Designing a nanobody against a bacterial DUF5615 domain-containing protein

The nanobody covers a surface of this protein made up of a strand near the C-terminus, the loops at either end of it, and parts of neighbouring helices.

Target sequence: MRILLDEDIPIRFRLHFQKEVNVETVEYRGWKGLKNGALLYAAQEHFDVLVTMDNNIPDQQPLQRFKLSVVILRAPSKRLEDLLKLMPELESILSGLQVGQAVRIYPPE

Starting nanobody: DVQLVESGGGLVQPGGSLRLSCAASGDTSRIIATGWYRQAPGKQRELVATITSGGILMYADSVKGRFTISRDNAKNTVYLQMNSLRPEDTAVYYCNAEARLTRRVNKLYWGQGTLVTVSS

Residues are numbered sequentially along each chain, not by an antibody scheme. At the start, the binder's CDR3 pairs backbone to backbone with target A102, R104 and Y106, while its framework residues Y37, R45 and W110 gather around target D59. All structures and outcomes here are computed, and none has been confirmed by experiment. Every replacement is in the binder, and each variant is compared with the running best.

1. What does T102S+L108D do in CDR3? It ranks worse, and no reliable binding mode emerges. Binder T102 only grazes target E89, whereas L108 rests against target P58, A102 and R104 and pairs with the A102 backbone. Putting a charge in place of that leucine is a plausible cost, but the two replacements are not tested separately.

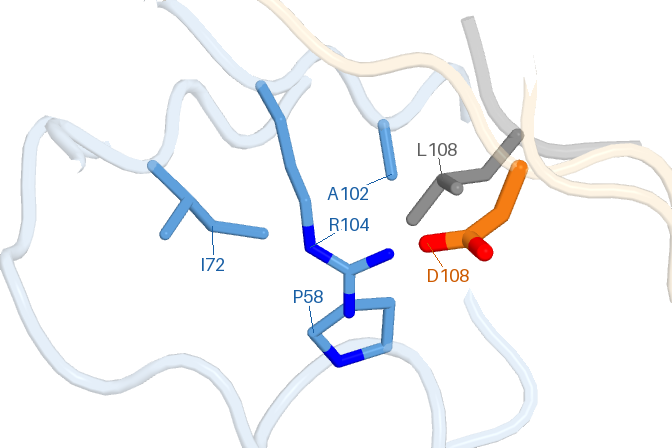
L108D near target P58, A102 and R104 in superimposed models, with the old side chain gray, the new one orange and target residues blue. Only one of the repeated predictions is pictured each time, with dashes for its possible hydrogen bonds; the text counts only contacts that most of the models share.

2. How does R104T fare in the same loop? It is expected to hurt. Threonine keeps the backbone hydrogen bond to target Y106 but loses the arginine's packing against target E89 and P108, probably because it is too short to reach them.

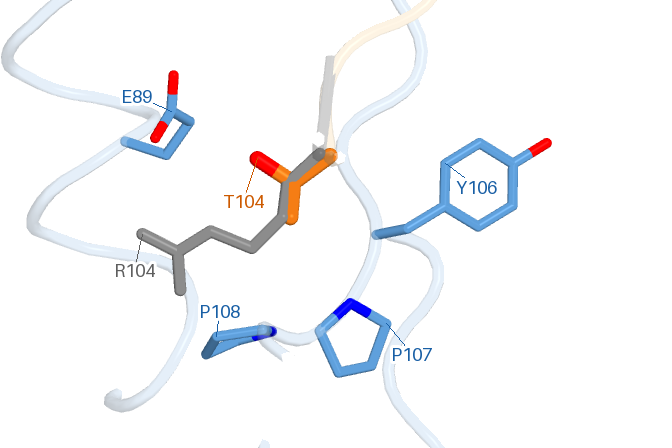
R104T with target E89, Y106 and P108.

3. What follows from N106G, which removes a CDR3 side chain? The variant ranks better and becomes the running best. Glycine preserves the backbone hydrogen bond to target R104, while binder V105 loses touch with target I105. The contacts do not explain the gain, though they suggest that the asparagine side chain is dispensable.

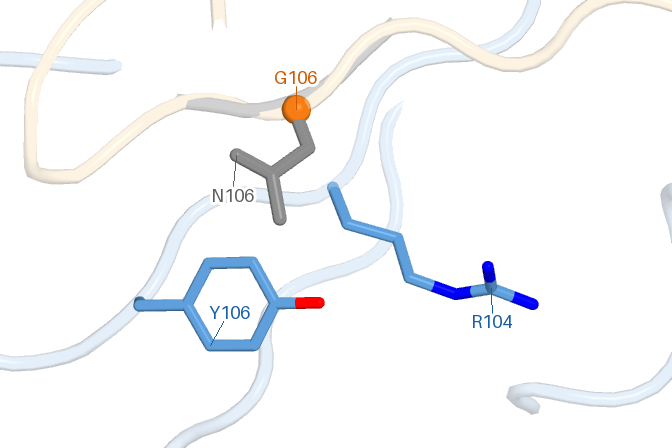
N106G beside target R104 and Y106.

4. How does the more hydrophobic R104L+K107V compare? It is expected to help, and both replacements carry forward. Leucine gives up the salt bridge that arginine makes to target E89 in the running best, yet retains the packing on E89 and P108 and the backbone bond to Y106. Valine still touches target Q101 but not V103, and binder R45 leaves target Q60. The salt bridge appears unnecessary, although neither replacement can take the credit alone.

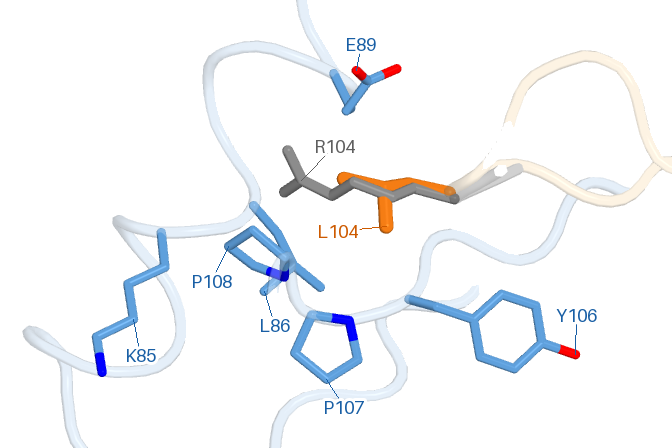
R104L among target L86, E89, Y106 and P108.

5. What is the effect of V105Y? It ranks far worse. Binder V105 sits against E89 and I93 on a target helix. Tyrosine keeps I93 but trades E89 for target V103, and binder R100 comes to touch target Y106. The ring may be too bulky for the space between helix and strand.

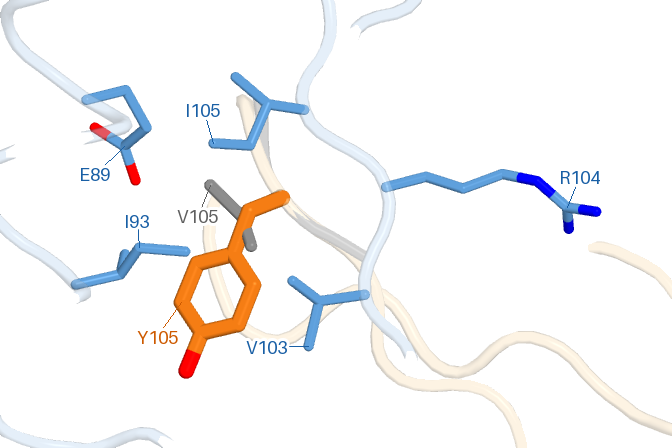
V105Y with target E89, I93 and V103.

6. Where does G106L rank? Worse than the running best. Leucine keeps the backbone bond to target R104 and adds packing on target Y106, while its neighbours pick up target P107 and I105. However, binder E98 loses both its hydrogen bond and its packing with Y106. The new side chain seems to compete with E98 for that tyrosine.

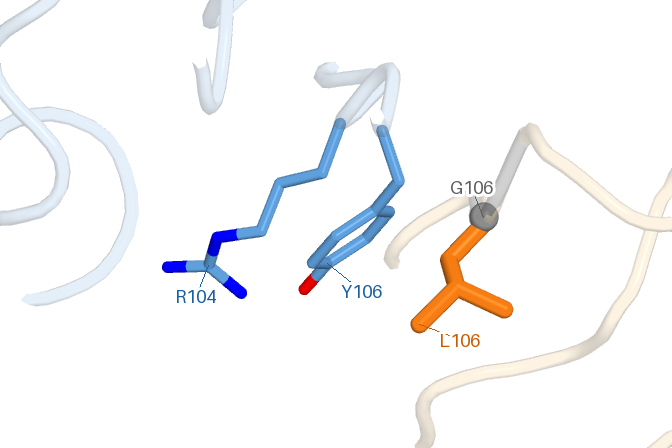
G106L next to target R104 and Y106.

7. What comes of L101F+L104V+V107P? This variant ranks far worse, and the nanobody docks differently. Binder position 101 has no lasting contact with either side chain. Position 104 exchanges target E89, P108 and the Y106 backbone bond for I93, and position 107 lets go of target Q101. Proline may distort the paired strand, but its share cannot be separated from the others.

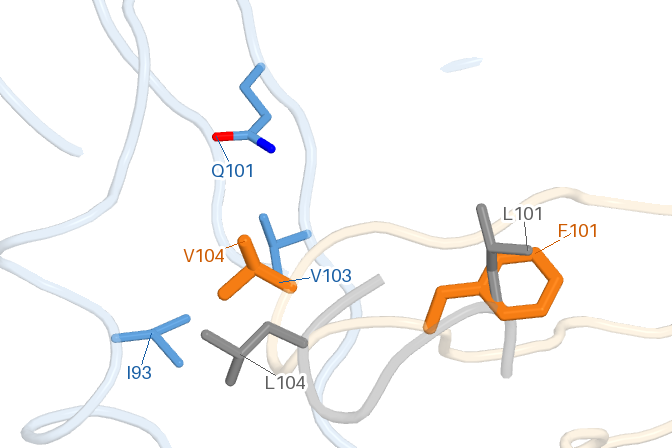
L104V and L101F in superimposed models, with target I93, Q101 and V103.

8. What about shortening two CDR3 side chains with E98D+L104A? The result ranks far worse, with no dependable placement on the target. In the running best, binder E98 forms a salt bridge with target R104 and a hydrogen bond with Y106, while binder L104 lies against target E89 and P108. Either shortening could be responsible.

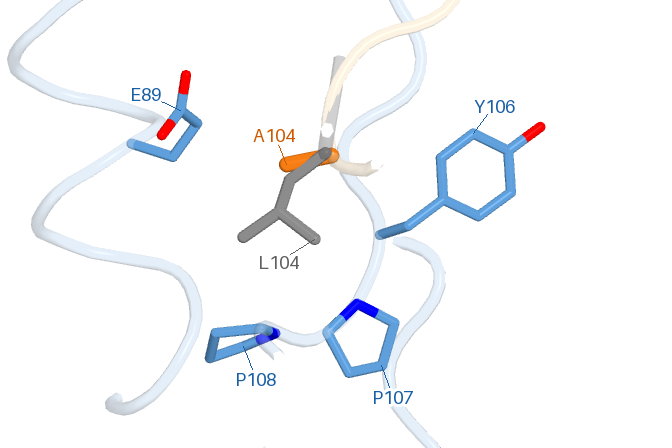
L104A with target E89, Y106 and P108.

9. How does L104N+G106F turn out? It is expected to hurt. Asparagine keeps E89 and adds a hydrogen bond to the backbone of target Y106, but loses target P108. Phenylalanine settles against Y106 and binder E98 loses its contacts there, as with leucine in variant 6. Both losses may contribute.

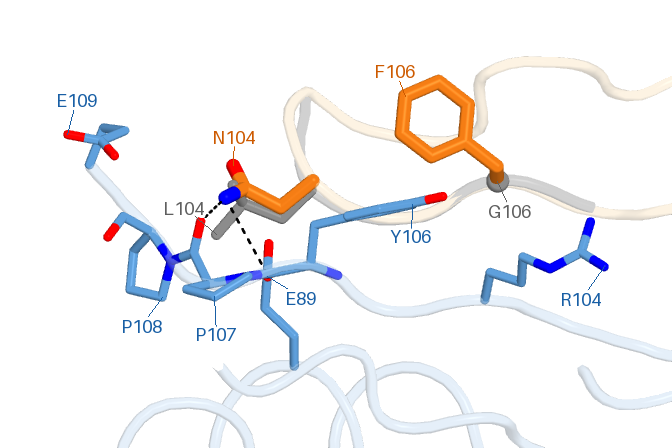
L104N and G106F with target E89, R104, Y106 and P108.

10. What does E98D do by itself? It ranks far worse, and the complex can no longer be modelled with confidence. Aspartate has the same charge but one methylene less, so reaching target R104 and Y106 probably requires glutamate's length. This replacement alone is enough to produce the kind of result seen in variant 8.

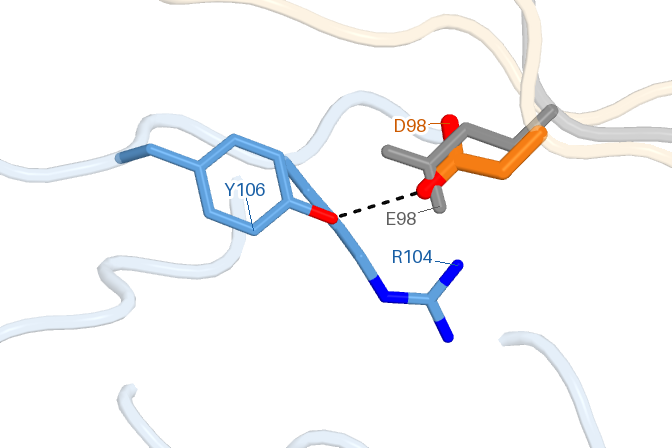
E98D beside target R104 and Y106.

11. How does L104K+G106I perform? It is expected to hurt greatly. Lysine preserves leucine's contacts with target E89, P108 and Y106, without forming a salt bridge. Isoleucine packs on target Y106, and binder E98 again loses its hold on that ring. This may explain the direction, but the contacts do not account for the size of the drop.

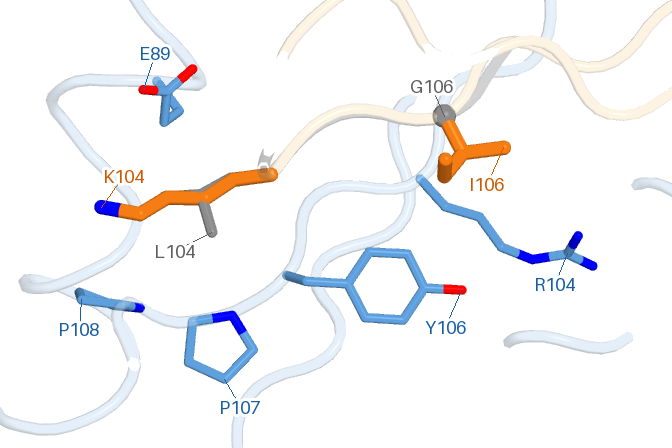
L104K and G106I with target E89, R104, Y106 and P108.

12. What happens with V107Q? The variant ranks worse. Glutamine touches target V103 as well as Q101, and binder Q44 and R45 both reach target Q60, so the contacts offer no clear reason. Valine's preference for a strand conformation may matter more than the extra packing.

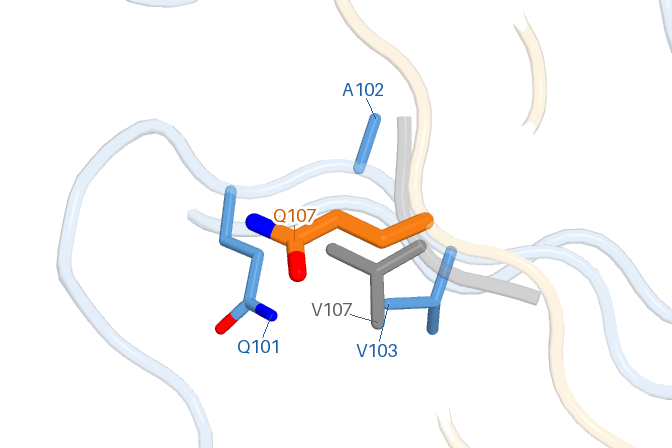
V107Q along target Q101, A102 and V103.

13. How does E98Q+L104F compare? It ranks far worse and yields no trustworthy arrangement of the complex. Glutamine has glutamate's length but lacks the charge for a salt bridge to target R104. Phenylalanine also brings a larger group to the site by target E89 and P108, so the cause remains uncertain.

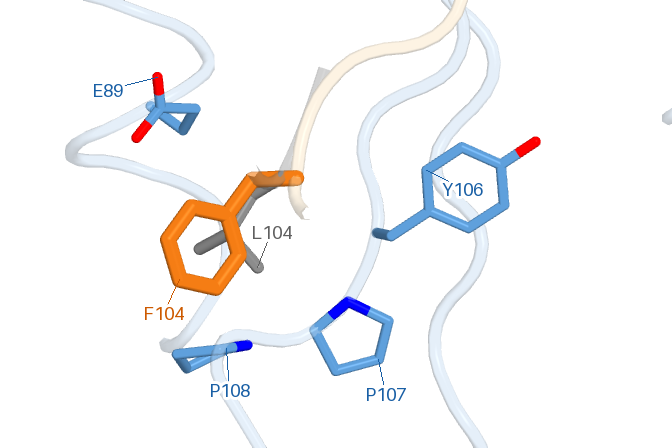
L104F with target E89, Y106 and P108.

14. What is the outcome of E98I+V105I? The pair is expected to hurt severely. Isoleucine at binder position 98 merely leans on target R104, with no salt bridge and no hydrogen bond to Y106. At binder position 105 it keeps target I93 but loses E89, and binder R45 regains target Q60. Losing the polar bonds is a likely cost, though V105I may add to it.

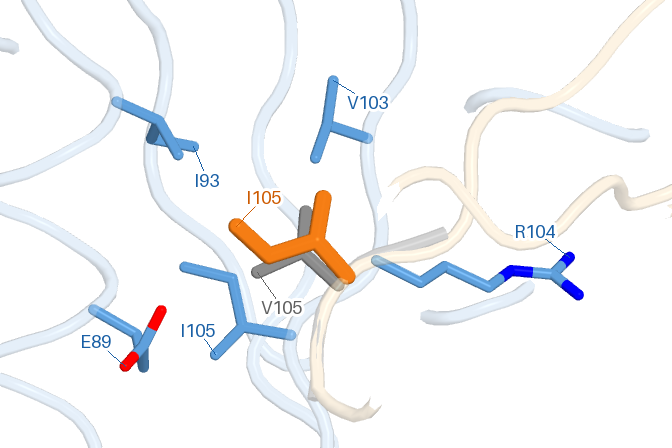
V105I with target E89, I93 and V103.

15. Where does T102W+V107A+L108V land? It ranks far worse, with the nanobody in another orientation. None of the new residues holds a consistent contact. Binder position 107 loses target Q101, and position 108 loses target P58, A102 and R104, including the backbone pairing. The smaller side chains may undermine this end of the strand, but tryptophan's bulk could also contribute.

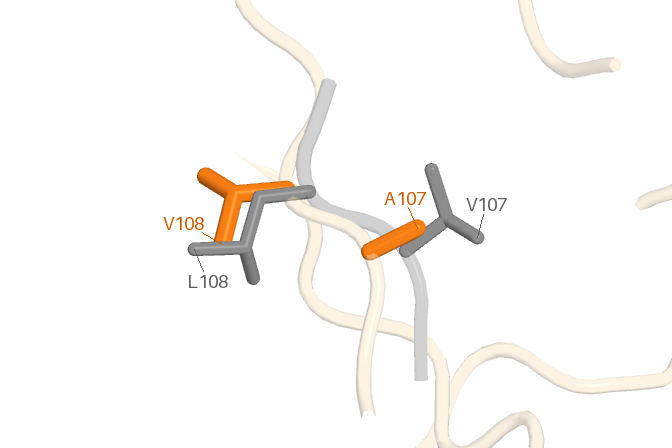
L108V and V107A in superimposed models, with no target residue near enough to draw.

16. How does L104S+G106F+V107I fare? It ranks worse. Serine keeps the backbone bond to target Y106 and touches that residue, but gives up E89 and P108. Isoleucine retains target Q101. Phenylalanine occupies Y106 while binder E98 loses its contacts there, so losses seen in variants 2 and 6 recur together.

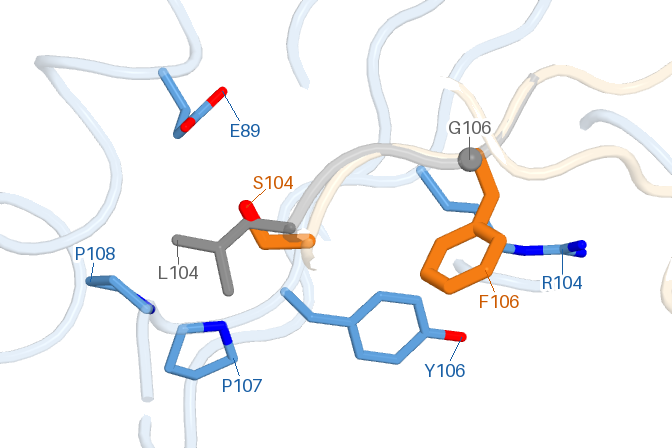
L104S and G106F with target E89, R104, Y106 and P108.

17. What does T28V+A33E+M58K do in CDR1 and CDR2? It ranks better and becomes the running best. None of these positions makes a persistent contact with the target before or after, and the only new contact is binder Q44 against target Q60. The effect may be indirect and cannot be assigned to any one replacement.

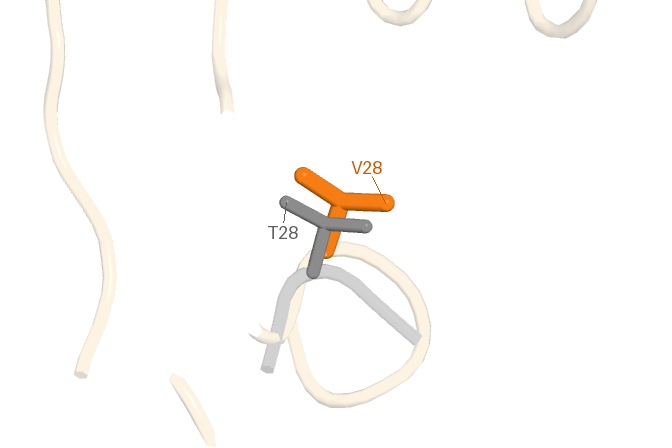
T28V, with no target residue near enough to draw.

The best design overall is variant 17, which carries T28V+A33E+M58K+R104L+N106G+K107V. It ranks far better than the start, and its interface is predicted with confidence.

Final nanobody: DVQLVESGGGLVQPGGSLRLSCAASGDVSRIIETGWYRQAPGKQRELVATITSGGILKYADSVKGRFTISRDNAKNTVYLQMNSLRPEDTAVYYCNAEARLTRLVGVLYWGQGTLVTVSS

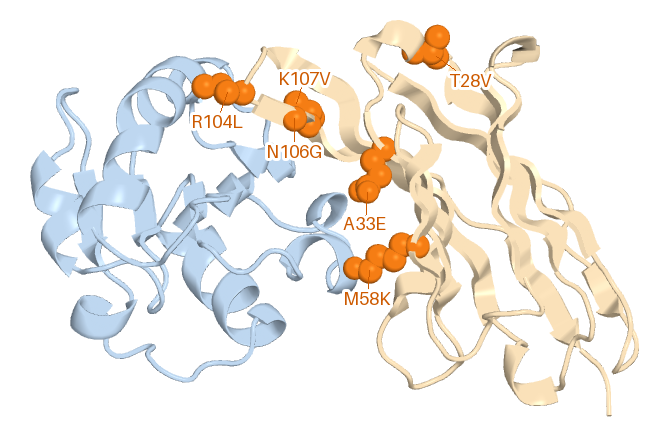
The whole final complex, with the target pale blue, the binder pale orange and side chains that differ from the start as orange spheres.

For this target, the predictions favor a CDR3 that pairs through binder positions 104, 106 and 108 with the backbones of target Y106, R104 and A102. Binder position 98 is best as glutamate, which has both the reach and the charge to engage target R104 while bonding to Y106. Glycine at binder position 106 appears to leave it room.

Around this core, the models favor aliphatic side chains on the binder: leucine at 104 against target E89 and P108, valine at 105 against E89 and I93, valine at 107 against Q101, and leucine at 108 against P58, A102 and R104. In the final model, binder T102 also hydrogen-bonds to target E89, and framework Y37, Q44, R45 and W110 cover target P58 to Q60.

The predictions argue against replacing binder E98, placing bulky hydrophobic residues at 106, or using a short polar residue at 104, tyrosine at 105 or glutamine at 107. Changes to binder L108 also fare poorly, though they are tested only in combination. Extra contacts do not by themselves raise predicted affinity, especially when they cost E98 its hold on target Y106.